Researcher: The target is the protein component of ribonuclease P from Chloroflexus, part of the enzyme that trims precursor tRNAs. Its site spans strands and neighbouring helices and loops, mixing hydrophobic side chains with many arginines. The design is a 69-residue minibinder.

Target: MRRANRLRRPAQFRRVRQTGRTFSSAWLTLTVAPGRRDGVRCGFITGRRLGKAVQRNRARRRVREAVRLLLPSLTTGYDLLFAIRSPEVIEAPFSQLQADIIRLLRQACLLTTPETEPVSPVSPTSLPQNERGSP

Starting binder: QQNYTEEEQETIDFGPMLFMMYLQLEMEEGILKDENTPSEHHIDLGDDNGEVLAELTFLFKNQEIYSLQ

Computed backbone of the complex, before any changes:
């Protein structure tokens, strides 16, 4: 037996609507809303249209990894949502994914140290940043 | 009518906040459209620790959201 329960929209939803800001690329959409003053919380969302569960988990993990590397550079006081729009995220070079995220964060004015070169130093797949490395 | 305070803002759990942010986003992007035919949607919510916070199935109709749980 399946039940369908109407979801109520709490006052917090109104606040997100009034103060939330959205920034989009071909791969991702970033939504920013005020959060706890001294923290940053990031969430990642995939829809079933992205693919099978394995693909969705991989996409979310890749975006999370790129964002995690940027956490020290983020302004505090906000909750961030990354909605993954394109399955291309799964196969994109990590440096391009990271560059796309940096661009969104810069548009949102969330980077405490503005970076102008998203592909920077660790980039490319050829460096021993290594996927084959151990922990 | 109730007033919202800073304490209310600080007590909201992250999962519900993320879902509300998602809903606002999808409505603004036109992905959740007000059409005659209800639509069913499936999403995975994850946090910055890489864990899946929730797998949600919801029905969208007449600009309303219904959980299917």
């Amino acid at each position: 037996m399946r039940r369908a329960n109407r979801l109520r929209r709490p006052a917090q939803f109104r606040r997100v609507r009034q103060t939330g800001r959205t920034f989009s690329s071909a791969w991702l959409t970033l939504t920013v809303a005020p959060g706890r003053r001294d923290g940053v919380r990031c969430g990642f969302i995939t829809g079933r249209r992205l693919g099978k569960a394995v693909q969705r988990n991989r996409a979310r993990r890749r975006v999370r990894e790129a964002v995690r590397l940027l956490l020290p550079s983020l302004t505090t006081g906000y909750d961030l949502l990354f909605a993954i729009r394109s399955p291309e995220v799964i196969e994109a070079p990590f440096s391009q994914l990271q560059a796309d995220i940096i661009r969104l964060l810069r548009q949102a004015c969330l980077l405490t140290t503005p970076e102008t070169e998203p592909v920077s130093p660790v980039s490319p797949t050829s460096l021993p940043q290594n996927e084959r490395g151990s922990p | 009518q109730q007033n919202y305070t800073e304490e209310e803002q600080e007590t909201i759990d992250f999962g519900p906040m993320l879902f509300m942010m998602y809903l606002q986003l999808e409505m603004e992007e036109g992905i959740l459209k007000d059409e005659n035919t209800p639509s069913e949607h499936h999403i995975d919510l994850g946090d910055d620790n890489g864990e899946v916070l929730a797998e949600l199935t919801f029905l969208f109709k007449n600009q309303e959201i219904y959980s299917l749980q």

Modeller: All structures and binding outcomes here are computed predictions, not measurements. The binder's helix initially lays F14, M17, L18, M20, M21 and Y22 against a target surface that includes F13, V16, I45 and L81. Its first strand brings D44 to target R60, and its last strand pairs with the target backbone at N5 and L7. Each round is compared with the working design, the best so far.

Researcher: Binder H42, in the first strand, only grazes target T46. What is the expected outcome of H42D?

Modeller: Probably diminished binding. No reliable bound structure emerges, so the cause is unclear, but an extra acid apparently need not help against a basic target.

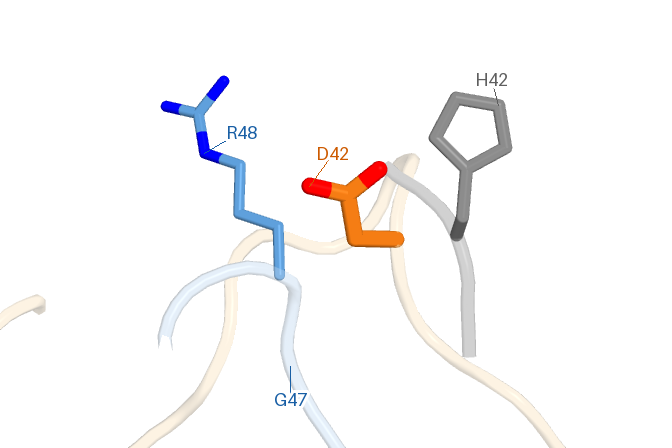
Binder H42D near target G47 and R48, with the old side chain gray, the new one orange and target residues blue. Throughout, dashed lines are the polar contacts of just the one model drawn; the text goes by what most predictions agree on, which may be fewer bonds.

Researcher: Binder M17 in the helix rests on target V16, and the binder's terminal Q69 pairs with the backbone of target R3. What happens with M17F/Q69F?

Modeller: Predicted binding decreases, and the binder's placement becomes uncertain. A rigid ring may fit poorly where flexible methionine sat, though either mutation could be responsible.

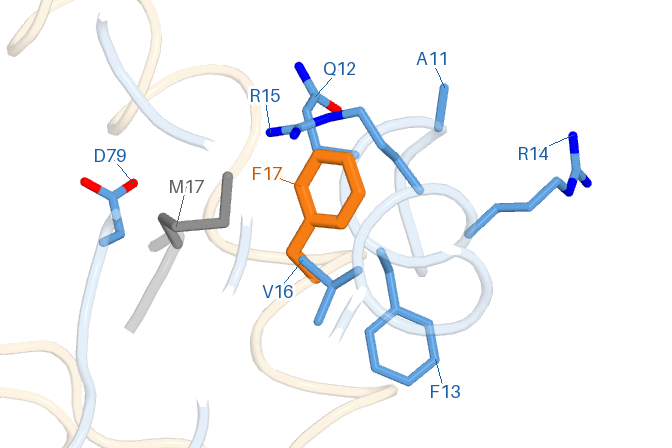
Binder M17F, overlaid on the earlier pose, near target F13, V16 and D79.

Researcher: Sum up E28N/H42W briefly. The binder's helical E28 has no lasting target contact, and its H42 brushes target T46.

Modeller: A predicted decline, with no dependable pose. Tryptophan might be too bulky, or asparagine might weaken the helix; this round cannot separate them.

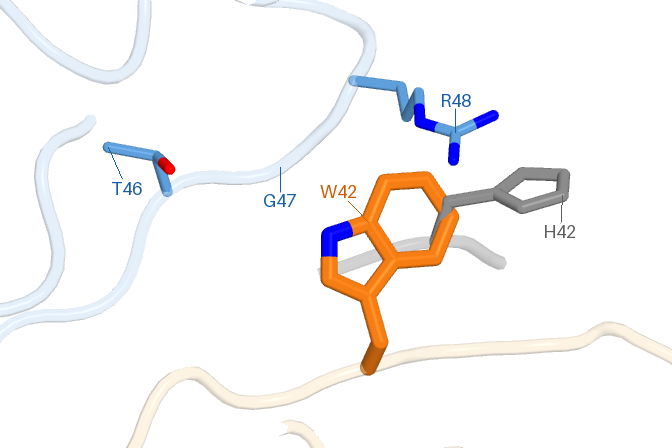
Binder H42W, overlaid on the earlier pose, beside target T46, G47 and R48.

Researcher: Binder Q63 sits in a loop without a steady target partner. What should we expect from Q63G?

Modeller: Probably improved binding, so Q63G enters the working design. The glycine's backbone hydrogen-bonds to target R9. Elsewhere, binder I12 and S67 gain hydrogen bonds to target R41 and N5 respectively, and binder D48 settles against target C42. Glycine allows unusual backbone angles, which may ease the turn into the last strand.

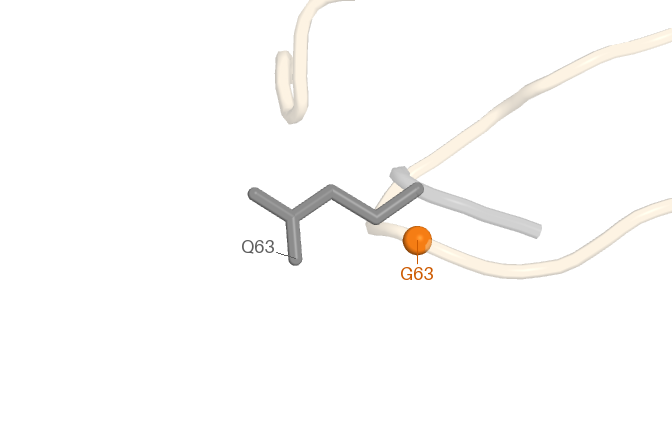
Binder Q63G, with no target residue near enough to draw.

Researcher: Binder loop residue D48 lies against target C42 and hydrogen-bonds to its backbone through both main chain and side chain. What does D48L do?

Modeller: Modelled binding decreases, leaving no trustworthy pose. Leucine cannot make the side-chain hydrogen bond, a plausible reason for the loss.

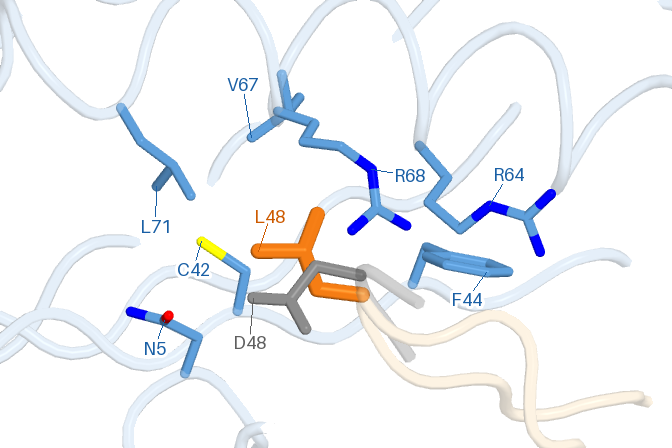
Binder D48L near target C42, F44, R64 and R68.

Researcher: And in brief, D48E, at that same contact with target C42?

Modeller: No real predicted change, so the working design keeps D48. Glutamate preserves the hydrogen bonds without the packing, suggesting that the carboxylate matters more than side-chain length here.

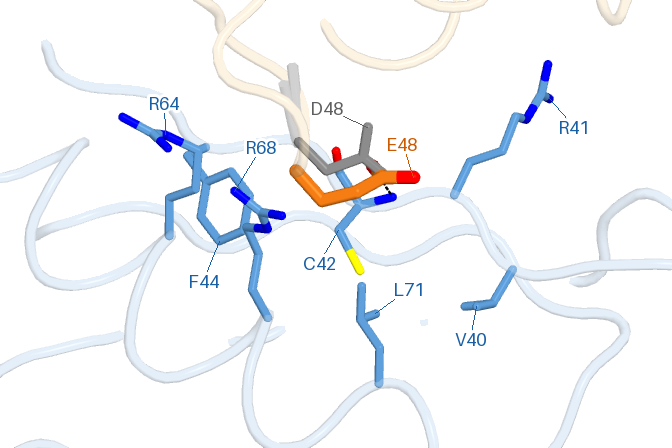
Binder D48E near target V40, R41, C42 and R64.

Researcher: Binder I31, in a loop, just reaches target R85. What is the expected outcome of I31L?

Modeller: Probably diminished binding. Leucine makes the same faint contact, and binder F19 gains target L7, but hydrogen bonds from binder I12, S67 and Q69 disappear. The altered branching may act indirectly, through the binder's shape.

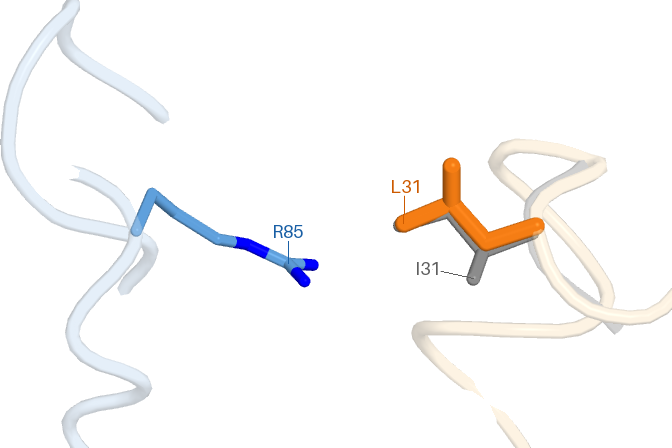
Binder I31L beside target R85.

Researcher: Binder Y22, in the helix, leans on target I45. What happens with Y22K?

Modeller: Computed binding decreases, and no pose is convincing. Lysine probably covers this hydrophobic spot less well than a ring, and it brings positive charge to an already basic target.

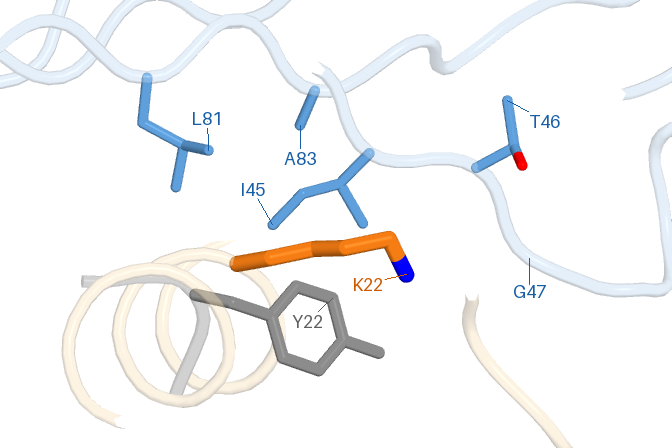
Binder Y22K near target I45, L81 and A83.

Researcher: What is the short verdict on Y4Q? This binder loop tyrosine has no persistent target contact.

Modeller: A predicted decline. The complex becomes uncertain, and the contacts do not explain why.

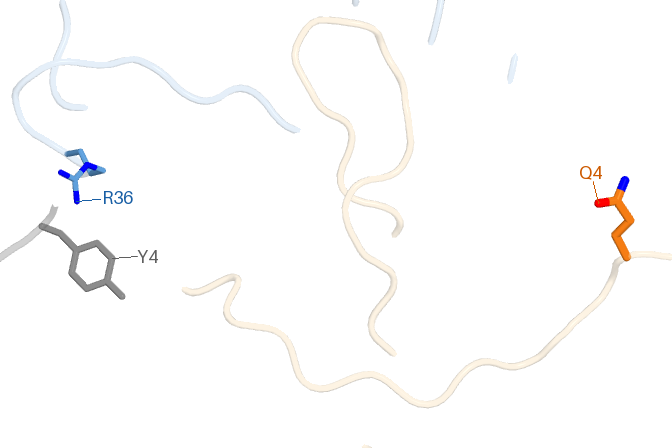
Binder Y4Q, overlaid on the earlier pose, near target R36.

Researcher: The backbone of the binder's helical I12 bonds to target R41. Its strand residue D44 pairs with target T46 and forms salt bridges with target R56 and R60. What do you expect from I12E/D44Y?

Modeller: Probably greatly diminished binding, without a credible pose. Losing those salt bridges is a likely cost, but putting a charge in place of isoleucine could also contribute.

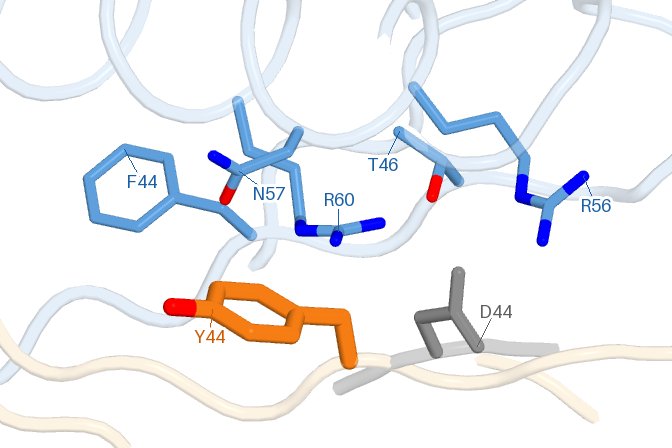
Binder D44Y near target F44, T46, R56 and R60.

Researcher: In the binder's helix, E10 has no steady partner and T11 skims target Q12 and R41. What happens with E10D/T11S?

Modeller: Predicted binding decreases, and the binder cannot be placed reliably. Such sparse contacts explain little, although aspartate generally supports a helix less well than glutamate.

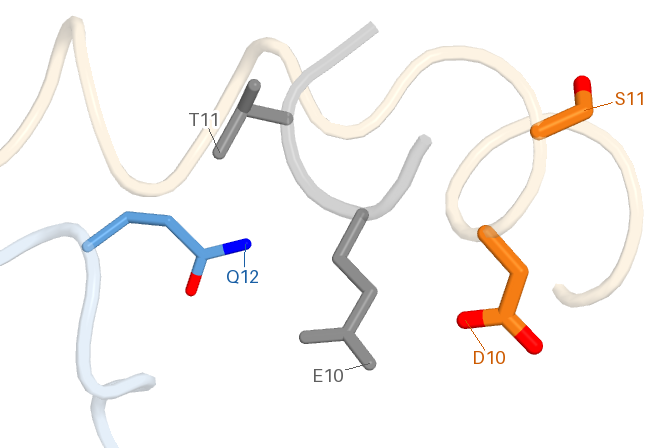
Binder E10D/T11S, overlaid on the earlier pose, near target Q12.

Researcher: Binder Q24, also helical, sits against target V16 and R17. Describe Q24E briefly.

Modeller: A computed decline. Glutamate forms salt bridges with target R9 and R17 and touches target F13, but the pose shifts. Binder M17 and M20 gain contacts, while binder F14 leaves target C42 and G43, and binder I12 loses its hydrogen bond. The new charge pairs apparently fail to repay the losses.

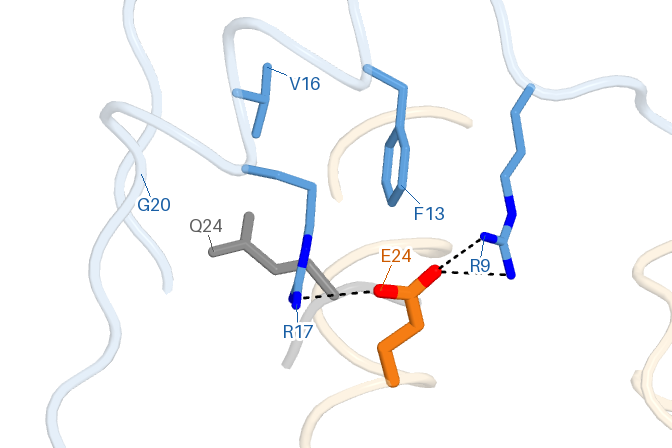
Binder Q24E near target R9, F13, V16 and R17.

Researcher: What is expected from Q24E/E26Q? It additionally alters the binder's helical E26, which forms a salt bridge with target R85.

Modeller: Probably diminished binding. Binder E24 pairs with target R17 and binder F19 reaches target L7, but the bridge to target R85 goes. Both Q24E variants lose the bond from binder I12 to target R41, though that need not be the cause.

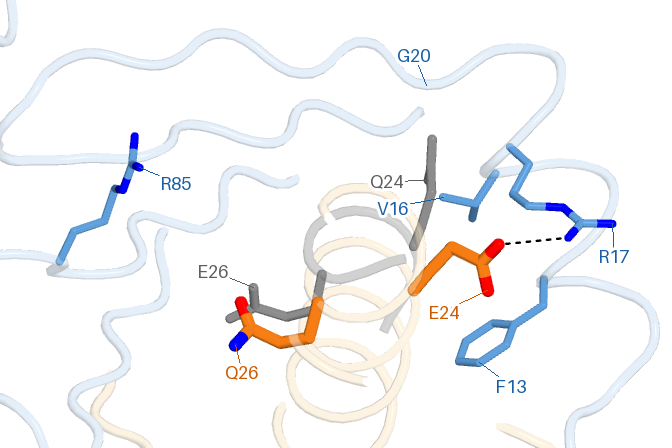
Binder Q24E/E26Q near target V16, R17 and R85.

Researcher: Binder D48 bonds to target C42, while binder S67, in the last strand, bonds to target N5 and touches target L7. What happens with D48E/S67Q?

Modeller: Predicted binding increases, and both mutations join the working design. Binder E48 retains the hydrogen bonds, Q67 keeps only its backbone pairing, and I12 loses its bond to target R41. Since D48E alone is about neutral, S67Q probably supplies the gain, at least alongside it. The contacts do not show why; glutamine may suit the strand better.

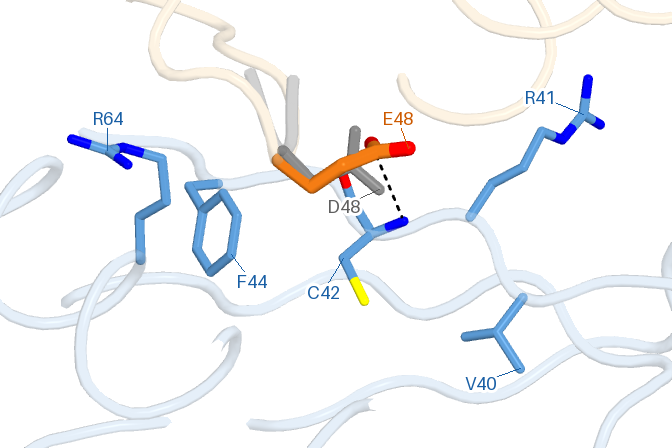
Binder D48E beside target V40, C42, F44 and R64.

Researcher: Binder Q24 now rests on target R17. Binder I65, in the last strand, pairs with target L7 and packs against it and target R9. Your short verdict on Q24W/I65V?

Modeller: A large predicted decline. The pose shifts, with tryptophan against target T29, I45 and A83, while valine keeps target L7 but loses R9. Binder L18 also leaves target G43 and L81. The large ring may pull the helix out of place, but neither mutation is isolated.

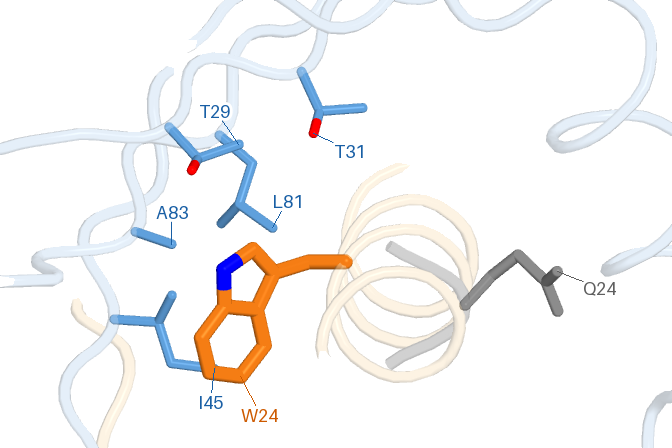
Binder Q24W near target T29, I45 and A83, with the old binder overlaid on the new pose.

Researcher: Binder H42 now lies against target R48 and pairs with its backbone. What is the expected outcome of H42D in this setting?

Modeller: Probably diminished binding again. In a shifted pose, aspartate pairs with target T46 and forms salt bridges with target R56 and R60. The helix gains contacts with target L7 and I45 but gives up others with target V32, G43 and D79. As with Q24E, new salt bridges seem not to compensate.

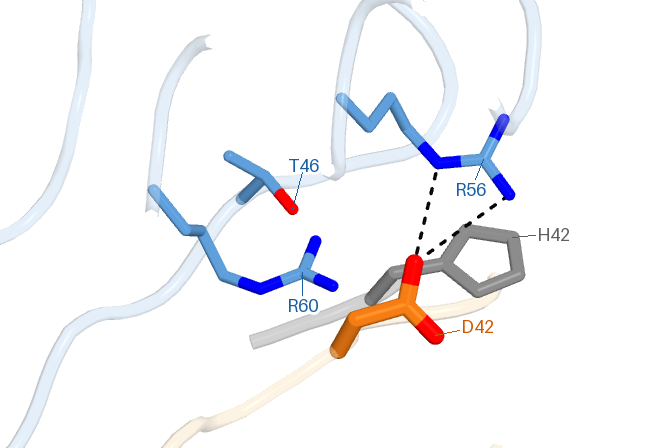
Binder H42D near target T46, R56 and R60, with the old binder overlaid on the new pose.

Researcher: Binder P16, in the helix, has no steady target contact, and binder G46, in the first strand, pairs with the backbone of target F44. What happens with P16Q/G46I?

Modeller: Predicted binding increases greatly, and the working design takes both. The pose shifts: glutamine meets target L7, while isoleucine pairs with the backbone of target C42 and packs against target C42, F44 and R64. Binder F19, Y22 and S39 gain target I45, A83 and R48 respectively, though some other helix contacts go.

Proline disrupts helices and glycine rarely favors strands, so both replacements may steady the fold while adding packing. Their separate contributions are unknown.

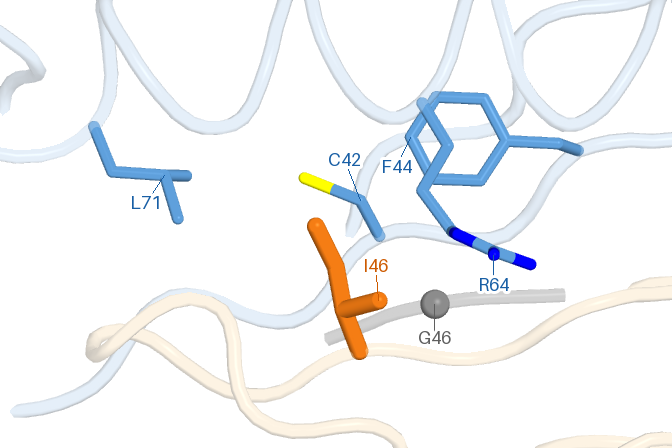
Binder G46I near target C42, F44, R64 and L71, with the old binder overlaid on the new pose.

Researcher: Binder Q67 holds target N5 through backbone pairing alone. Describe Q67L briefly.

Modeller: A predicted improvement, and it is carried forward. Leucine keeps the pairing and packs against target L7, while binder I12 also reaches that residue and binder M21 gains target L81. Leucine plausibly combines a good fit to the strand with hydrophobic cover that serine and glutamine offer less well.

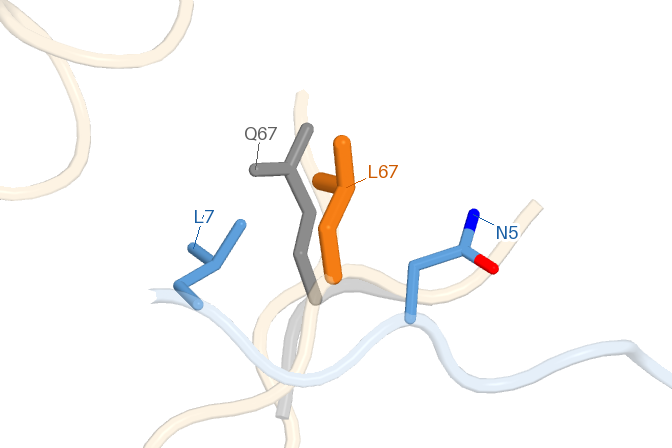
Binder Q67L beside target N5 and L7.

Researcher: Which design ranks best overall?

Modeller: The one carrying P16Q/G46I/D48E/Q63G/S67L. Its predicted binding is far better than the start's, and its interface is modelled confidently.

Final binder: QQNYTEEEQETIDFGQMLFMMYLQLEMEEGILKDENTPSEHHIDLIDENGEVLAELTFLFKNGEIYLLQ

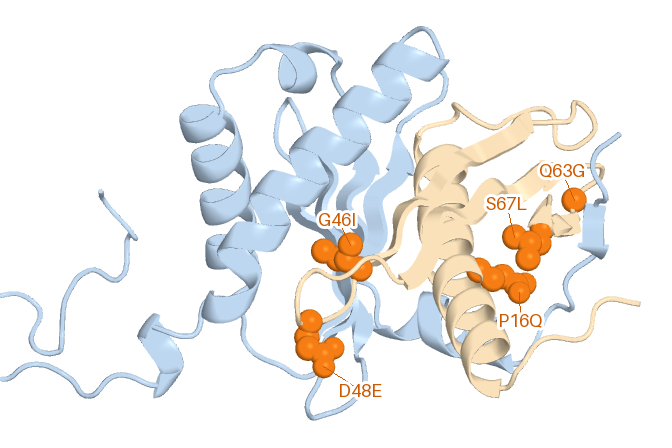
The final complex, with the target pale blue, the binder pale orange and side chains that differ from the start as orange spheres.

Researcher: What does this target want from a binder?

Modeller: The predictions favor a hydrophobic helix face supported by strands that pair with the target's backbone. On the helix, binder F14 and M17 through Y22 supply aromatic and aliphatic side chains to the surface around target F13, V16, I45 and L81.

Along the first strand, they favor an acid at binder 44, facing target R60 and R64, and isoleucine at binder 46 against target C42 and F44, a choice seen only together with glutamine at binder 16. Either acid serves at binder 48 in the pose where they are compared. Glycine suits the loop at binder 63, and binder 65 to 69 run along target R3 to L7, with leucine preferred at binder 67.

The predictions disfavor lysine at binder 22, leucine at 31 or 48, glutamine at 4, and new acids at 24 or 42. Even against so many arginines, an added salt bridge can come with weaker predicted binding, so judge it by what happens to the rest of the interface.